# Designing a minibinder against cobalt-precorrin 5A hydrolase/precorrin-3B C17-methyltransferase

An arginine on a target loop was the most distinctive residue of this site, offering both a charged tip for hydrogen bonds and a long stem for packing. Beside it ran a helix displaying proline, valine, leucine and histidine, with more polar loops beyond. The target was cobalt-precorrin 5A hydrolase/precorrin-3B C17-methyltransferase from Phyllobacterium, possibly just one domain of it, and the binder was a 94-residue miniprotein. All structures and binding outcomes here were computed, with no experimental measurements behind them.

Target sequence: MTSRGYALGLGCERGCAPEEVSALARKVLEQAGIAAKDLKGVYSIDQRAGEPAIVLAAHGLGLRLECFGAQLLEEQTPRLLNPSERVFALMGCHGVAEAAALVGAGPDSILLVGKTKSAHATAALAVKN

Starting binder: GYRRLFRAYRALARDPDSDEAYDAFISAYLELAASAGSASEYRKAYRIFRKMLKLLQKYKNNPGAFAAKFGGLDDDDLEEAFGDDDDDDDDDFV

Computed backbone of the complex, before any changes:
Amino acid sequence: MTSRGYALGLGCERGCAPEEVSALARKVLEQAGIAAKDLKGVYSIDQRAGEPAIVLAAHGLGLRLECFGAQLLEEQTPRLLNPSERVFALMGCHGVAEAAALVGAGPDSILLVGKTKSAHATAALAVKN
Amino acid sequence: GYRRLFRAYRALARDPDSDEAYDAFISAYLELAASAGSASEYRKAYRIFRKMLKLLQKYKNNPGAFAAKFGGLDDDDLEEAFGDDDDDDDDDFV
């Protein structure tokens, strides 16, 4: 075995500075005690697939951003630590960062770091169980 | 510069699943952004890159159309397509 088991989920407001997302991502990894090389991937929502801040944060970690539709992310709602009605109204799912991390890590995954916020961005970390 | 960015984007359009082409595209943007001599130059590069990313996502499930639209364009064509300093935030090529 040698496959990576950690998935980083990211969300942000449109126009968020790339430095903010990158710093938040590094903060979450540091909190979990893992290195970027341990990540399976970096994940977000389709509506942010063209957002430079998230694309560049993923690239800086050595990964290509992968995005999921809101419908798939909403299916993760029973597993969220921090569901949000405001996010649902805006995006069509109750969480972006947590749900994207869970989908990315796989069906048996769990959240290791719940939604962590900066001024304009969110990050979460999931691990394959 | 912009020539490297356009060349990388064209190559990515011809092979959208290539990790090498994708990395070259991102690296070209980062070099362009790092070499910006003013906030105006930085914002122009950022806006062009964002527009390129939006189009890459738009054609995510239709790589043939992406290649047809952008894979044969020369630098002047790409400059004309992406060189506008202003951009609508949600301008999708429908």

A script chose the mutations and made each mutant from the template, meaning the best design up to that point.

## Helices 2 and 3 along the target helix

The predicted consequence of Y29Q+F49V was greatly weakened binding. In the template, Y29 on binder helix 2 lay against target L56, while F49 on helix 3 covered target P52 and L56. The mutant could not be placed reliably on the target, so it had no new contacts to compare. Trading aromatic rings for a polar amide and a short branched side chain probably stripped cover from this hydrophobic patch, although neither mutation was tested alone. Both were dropped.

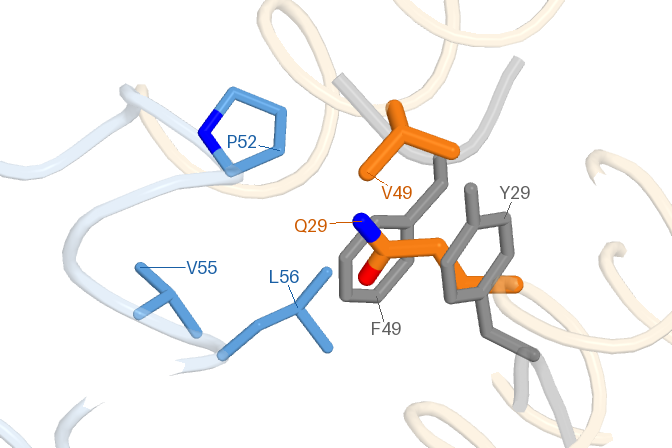
Binder Y29Q+F49V near target P52, V55 and L56, with old side chains in gray, new ones in orange and target residues in blue. Each close-up shows one of several predicted models, with close polar atoms joined by dashes; the text follows the consensus of the predictions, so the two can differ.

With I26T, modelled binding came out weaker than for the template, which was kept. Binder I26, on helix 2, had rested against target H59, and with threonine there the binding geometry became uncertain. Threonine retains the branching of isoleucine but is smaller and carries a hydroxyl, so it likely offered the histidine ring less nonpolar surface.

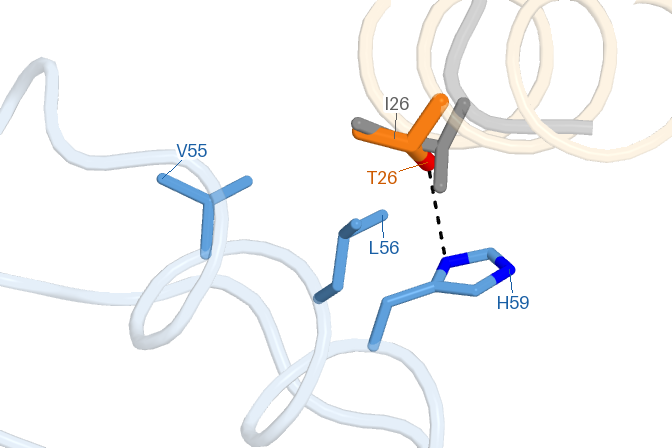
Binder I26T beside target V55, L56 and H59.

## Around target R64

In this model, Y22I appeared to leave the binder far worse at binding the target, and it was discarded. The ring of Y22, on binder helix 2, had lain against target R64, whereas the mutant gave no trustworthy complex. A flat aromatic face suits an arginine side chain, and isoleucine presumably could not replace it through hydrophobicity alone.

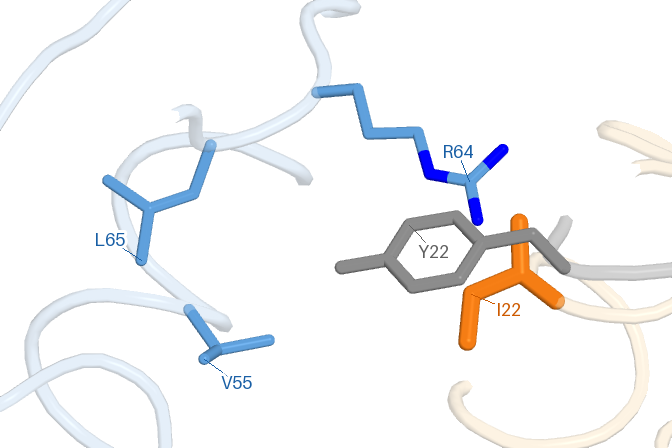
Binder Y22I with target V55, R64 and L65.

Against the target, the binder mutation L56F made for a far worse predicted binder and was also rejected. Binder L56, on helix 3 and distinct from the target's own L56, had only grazed target R64. No dependable placement emerged with phenylalanine. Such a marginal contact did not explain so large a loss, though the bulkier ring may have crowded its neighbours.

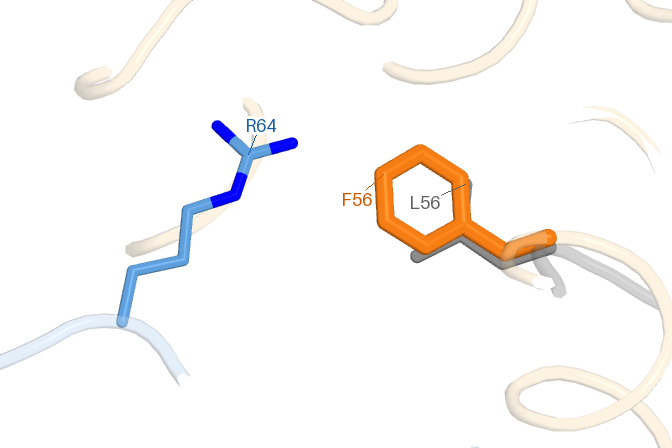
Binder L56F next to target R64.

The effect of D17S on computed binding was neutral, so the template stayed. This binder loop position brushed target R64 as either aspartate or serine. An acid near an arginine can look important, but this one had made no steady salt bridge and apparently had little to lose.

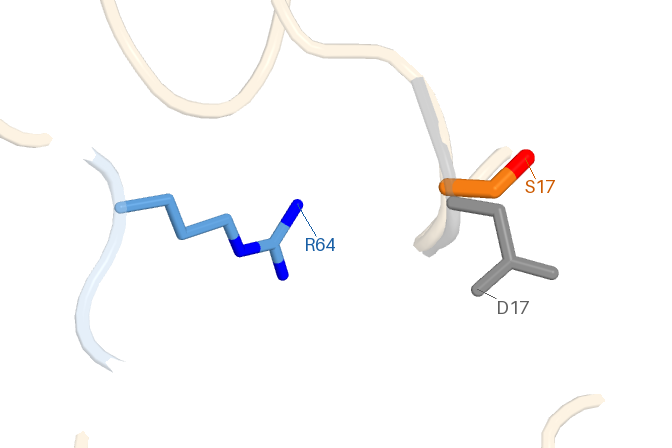
Binder D17S next to target R64.

## Helix 3 and the target loop around G50

The predicted consequence of L53M was greatly strengthened binding. On binder helix 3, L53 had contacted target G50, P52 and V55, and methionine retained G50 and V55. Elsewhere, binder S18 gained a backbone hydrogen bond to target R64, binder D19 formed a salt bridge with the same arginine, and binder Y22 reached target H59. Meanwhile, binder Y29 and F49 lost contact with target L56, as did binder R50 with target P52.

The flexible, unbranched methionine may have let the helices settle differently, which would explain gains so far from the mutation. This mutant became the template.

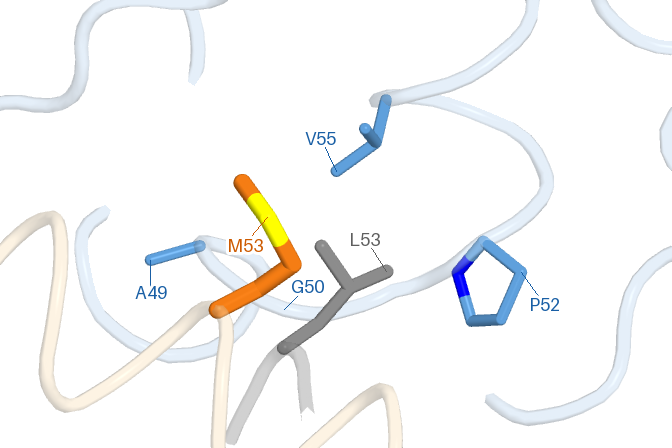
Binder L53M among target A49, G50, P52 and V55.

With R50L+K54Q, modelled binding came out far weaker than for the template. On binder helix 3, R50 had touched target G50 while sitting near the like charge of target R14, and leucine kept the G50 contact. Binder K54 had leaned on target A49, whereas glutamine only skimmed target R14 and G50. Binder Q57 gained a hydrogen bond to target D46.

Removing a repulsion and adding a hydrogen bond would ordinarily help, so the contacts explained this poorly. Lost packing at position 54, or the removal of positive charge from an acidic binder, may have mattered. The pair was not kept.

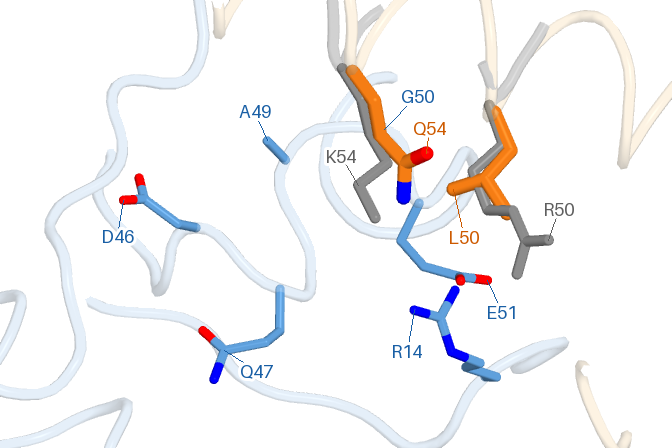
Binder R50L+K54Q with target R14, D46, Q47, A49, G50 and E51.

In this model, Q57H+V94P appeared to leave the binder better at binding the target. On binder helix 3, Q57 had contacted target A49. Histidine held that contact, added packing against target C67 and hydrogen-bonded to target D46. At the binder's C-terminus, V94 had lain on target M91, while proline met target E13 instead. Binder I26 also picked up target L56 and binder D91 picked up target Q47, although binder K54 left target A49.

A ring that can both pack and donate a hydrogen bond seemed well suited to this mixed surface, but neither mutation was isolated. Both were carried into the template.

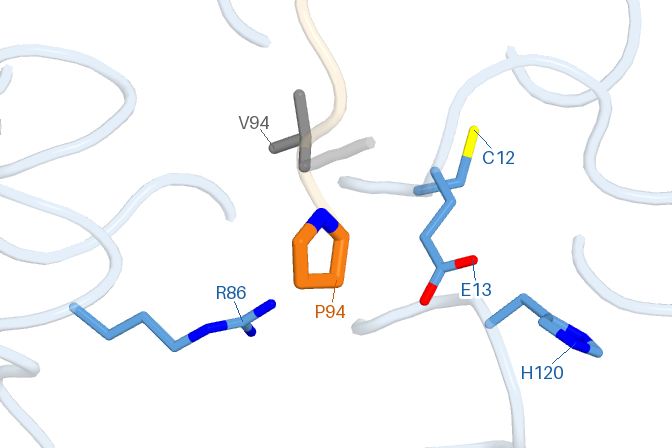
Binder V94P near target C12, E13, R86 and H120, with the old binder laid onto the new pose.

## The acidic tail and the helical face

Against the target, S27A+D92N made for an essentially unchanged binder in the prediction. Position 27 on binder helix 2 had no lasting contact as serine or alanine. In the tail, D92 had only flicked past target R14, R48 and L90, and asparagine held no steady contact at all. Neither position seemed to contribute much, and the template was retained.

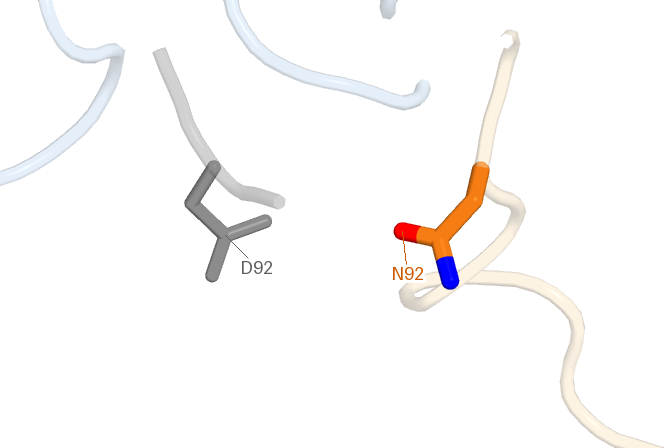
Binder D92N, with the old binder laid onto the new pose and no target residue close enough to draw.

The effect of R50H+F93A on predicted binding was neutral. Histidine at binder position 50 still met target G50, without the charge conflict with target R14. Binder F93 had made a backbone hydrogen bond to target R48 and nestled against R48, V87 and M91, whereas alanine made only glancing contacts there. Binder D91 also slipped off target Q47. Either the tail's packing was worth little or the two mutations offset each other. Neither was adopted.

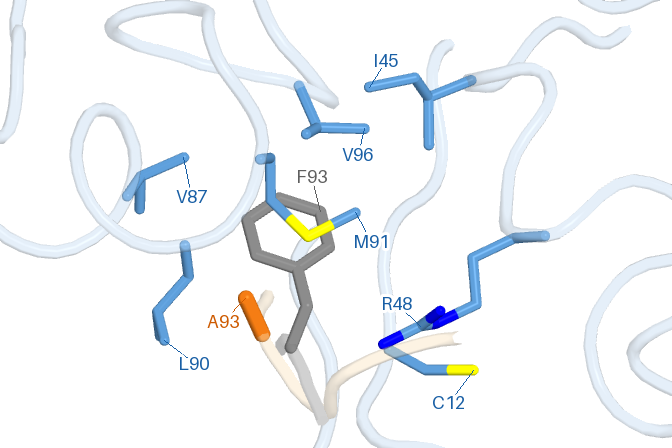
Binder F93A with surrounding target residues, including R48, V87, L90 and M91.

The computed consequence of D23L+L30F was much weaker binding. On binder helix 2, D23 had hydrogen-bonded to target H59, which leucine could only brush. Position 30 contacted target L56 as either leucine or phenylalanine. Packing was also lost between binder Y22 and target H59, binder I26 and target L56, and binder D91 and target Q47. The missing hydrogen bond, the larger ring or both may have unseated the helix, and the mutant was set aside.

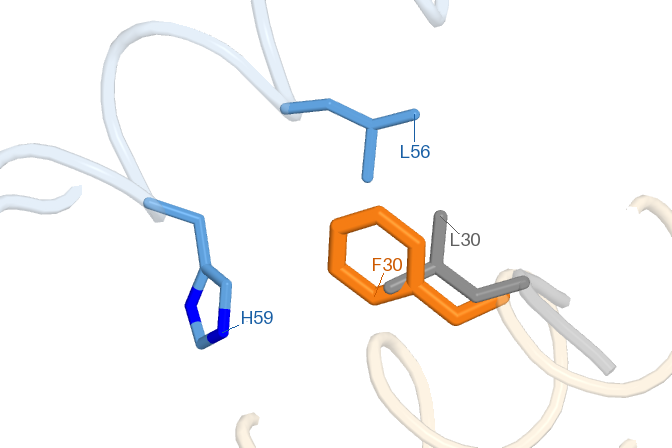
Binder L30F beside target L56 and H59.

With D92L+P94V, predicted binding came out about equal to that of the template, which stayed in place. Leucine at binder position 92 exchanged the aspartate's faint contacts for equally faint ones with target E13 and R86. Restoring valine at position 94 moved that residue from target E13 to T122, and binder D91 again lost its packing against target Q47. This tolerance hinted that H57 had mattered more than P94 in the earlier gain, without proving it.

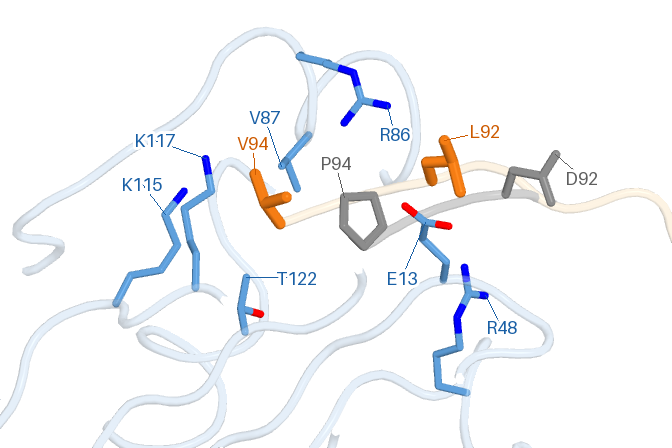
Binder D92L+P94V with nearby target residues, including E13, R48, R86 and T122.

In this model, D91L appeared to leave the binder no better or worse at binding the target, and it was not taken forward. Binder D91 had contacted target Q47 and formed a salt bridge with target R48. Leucine merely grazed target G15, and binder F93 came away from target M91. Salt bridges on flexible tails compete with water and cost conformational freedom, which may be why this one was dispensable.

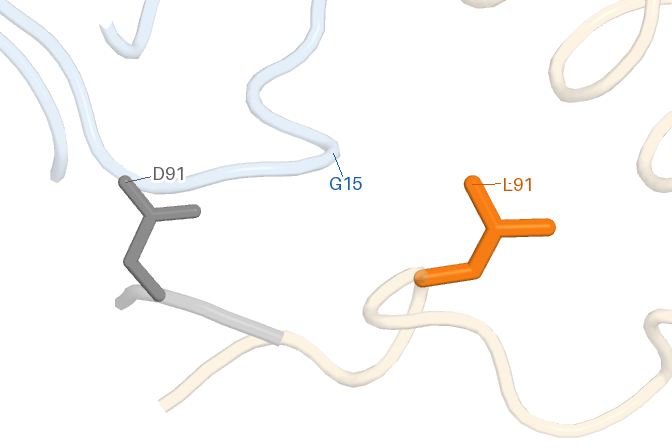
Binder D91L near target G15, with the old binder laid onto the new pose.

## The edges of the interface

Against the target, L12R+H57Q made for a far worse predicted binder. L12, on binder helix 1, had been in slight contact with target R64, while binder H57 had engaged target D46, A49 and C67. The mutant had no convincing bound arrangement and was dropped. Reverting the histidine may have cost something, but earlier templates had accommodated glutamine there. The new arginine could also have repelled target R64 or disturbed the binder's own packing.

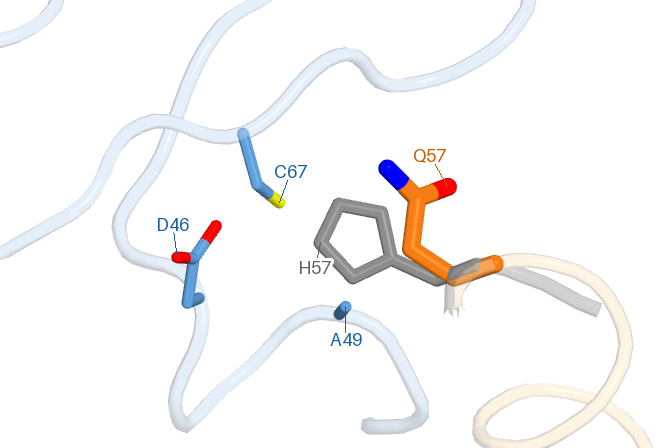
Binder H57Q near target D46, A49 and C67, with the mutant laid onto the earlier design's pose.

The effect of A39S on modelled binding was neutral, and alanine was kept. This position on binder helix 3 had no persistent target contact with either side chain, so the added hydroxyl presumably had little to act on. Binder D91 once more lost its packing against target Q47, at no apparent cost.

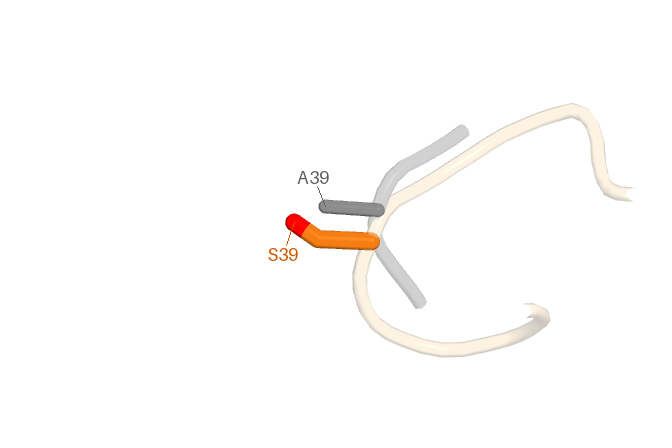
Binder A39S, with no target residue near enough to be drawn.

The predicted consequence of S18G+D19W was preserved binding. Binder loop residue S18 had made a backbone hydrogen bond to target R64, which glycine scarcely reached. On helix 2, replacing D19 with tryptophan exchanged the salt bridge to that arginine for packing against target H59, G62 and L63. Binder R50 gained packing against target R14, while binder Y22 lost target H59 and binder I26 lost target L56. The broad indole surface may have roughly repaid these losses. The template did not change.

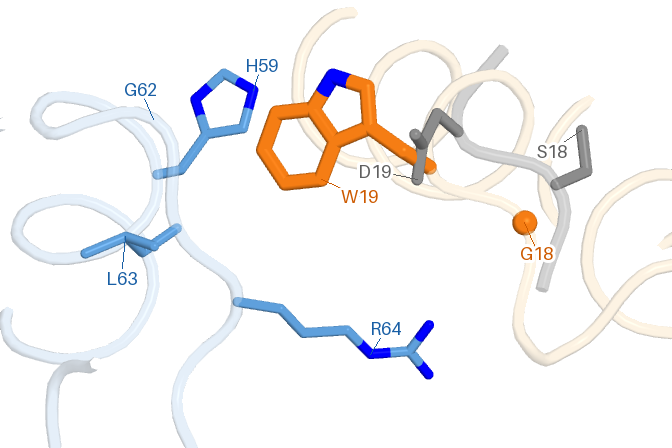
Binder S18G+D19W with target H59, G62, L63 and R64.

With D91Q+F93V, computed binding came out level with the template, so neither mutation was kept. Glutamine at binder position 91 replaced the target Q47 contact and R48 salt bridge with a backbone hydrogen bond to R48 and packing against target L90. Valine at position 93 gave up target R48 and V87, kept M91 and formed a hydrogen bond between its own backbone and that of target E13. The tail seemed to have several arrangements of similar value.

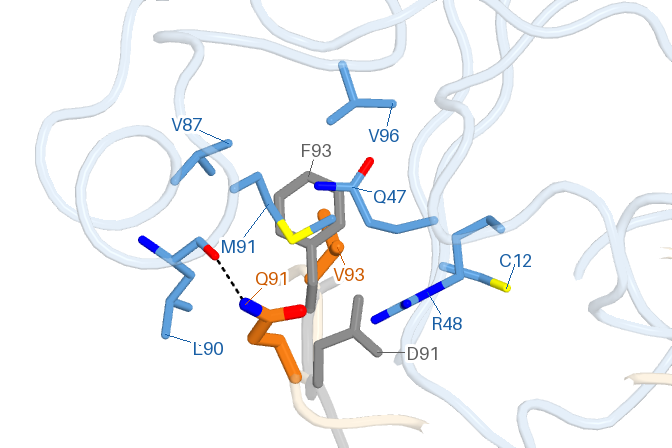
Binder D91Q+F93V with nearby target residues, including Q47, R48, V87, L90 and M91.

## The whole interface

The best design overall was the starting binder with L53M+Q57H+V94P. It was predicted to bind far better than the start, and its interface was modelled with confidence.

Final binder: GYRRLFRAYRALARDPDSDEAYDAFISAYLELAASAGSASEYRKAYRIFRKMMKLLHKYKNNPGAFAAKFGGLDDDDLEEAFGDDDDDDDDDFP

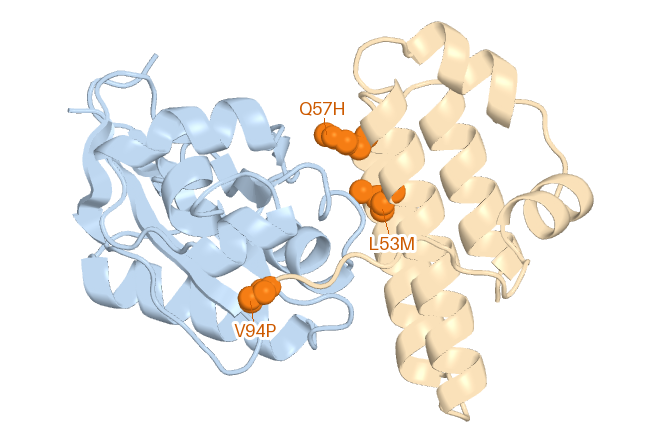
The final complex, with the target in pale blue, the binder in pale orange and side chains that differ from the start as orange spheres.

The predictions favored a hydrophobic binder face over target P52, V55, L56 and H59. That meant flexible methionine rather than leucine at binder position 53, isoleucine rather than threonine at 26, and aromatic rings at 29 and 49, which were tested only together. Aromatic Y22 was favored against target R64. Binder Y46 contacted target G15, E51 and P52, but was never varied.

Around that face, the predictions favored hydrogen-bonding side chains, with binder H57 facing target D46 and binder D23 facing target H59, although the evidence for both came from paired mutations. Binder positions 17 to 19, 27, 39 and 91 to 94 tolerated the substitutions tried, even where attractive contacts disappeared.

The binder changes to avoid, according to the predictions, were Y22I, I26T and the bulkier L56F, along with the pairs Y29Q+F49V, R50L+K54Q, D23L+L30F and L12R+H57Q. Overall, the models favored a close fit of helices 2 and 3 against the target and cared little about which contacts the tail made.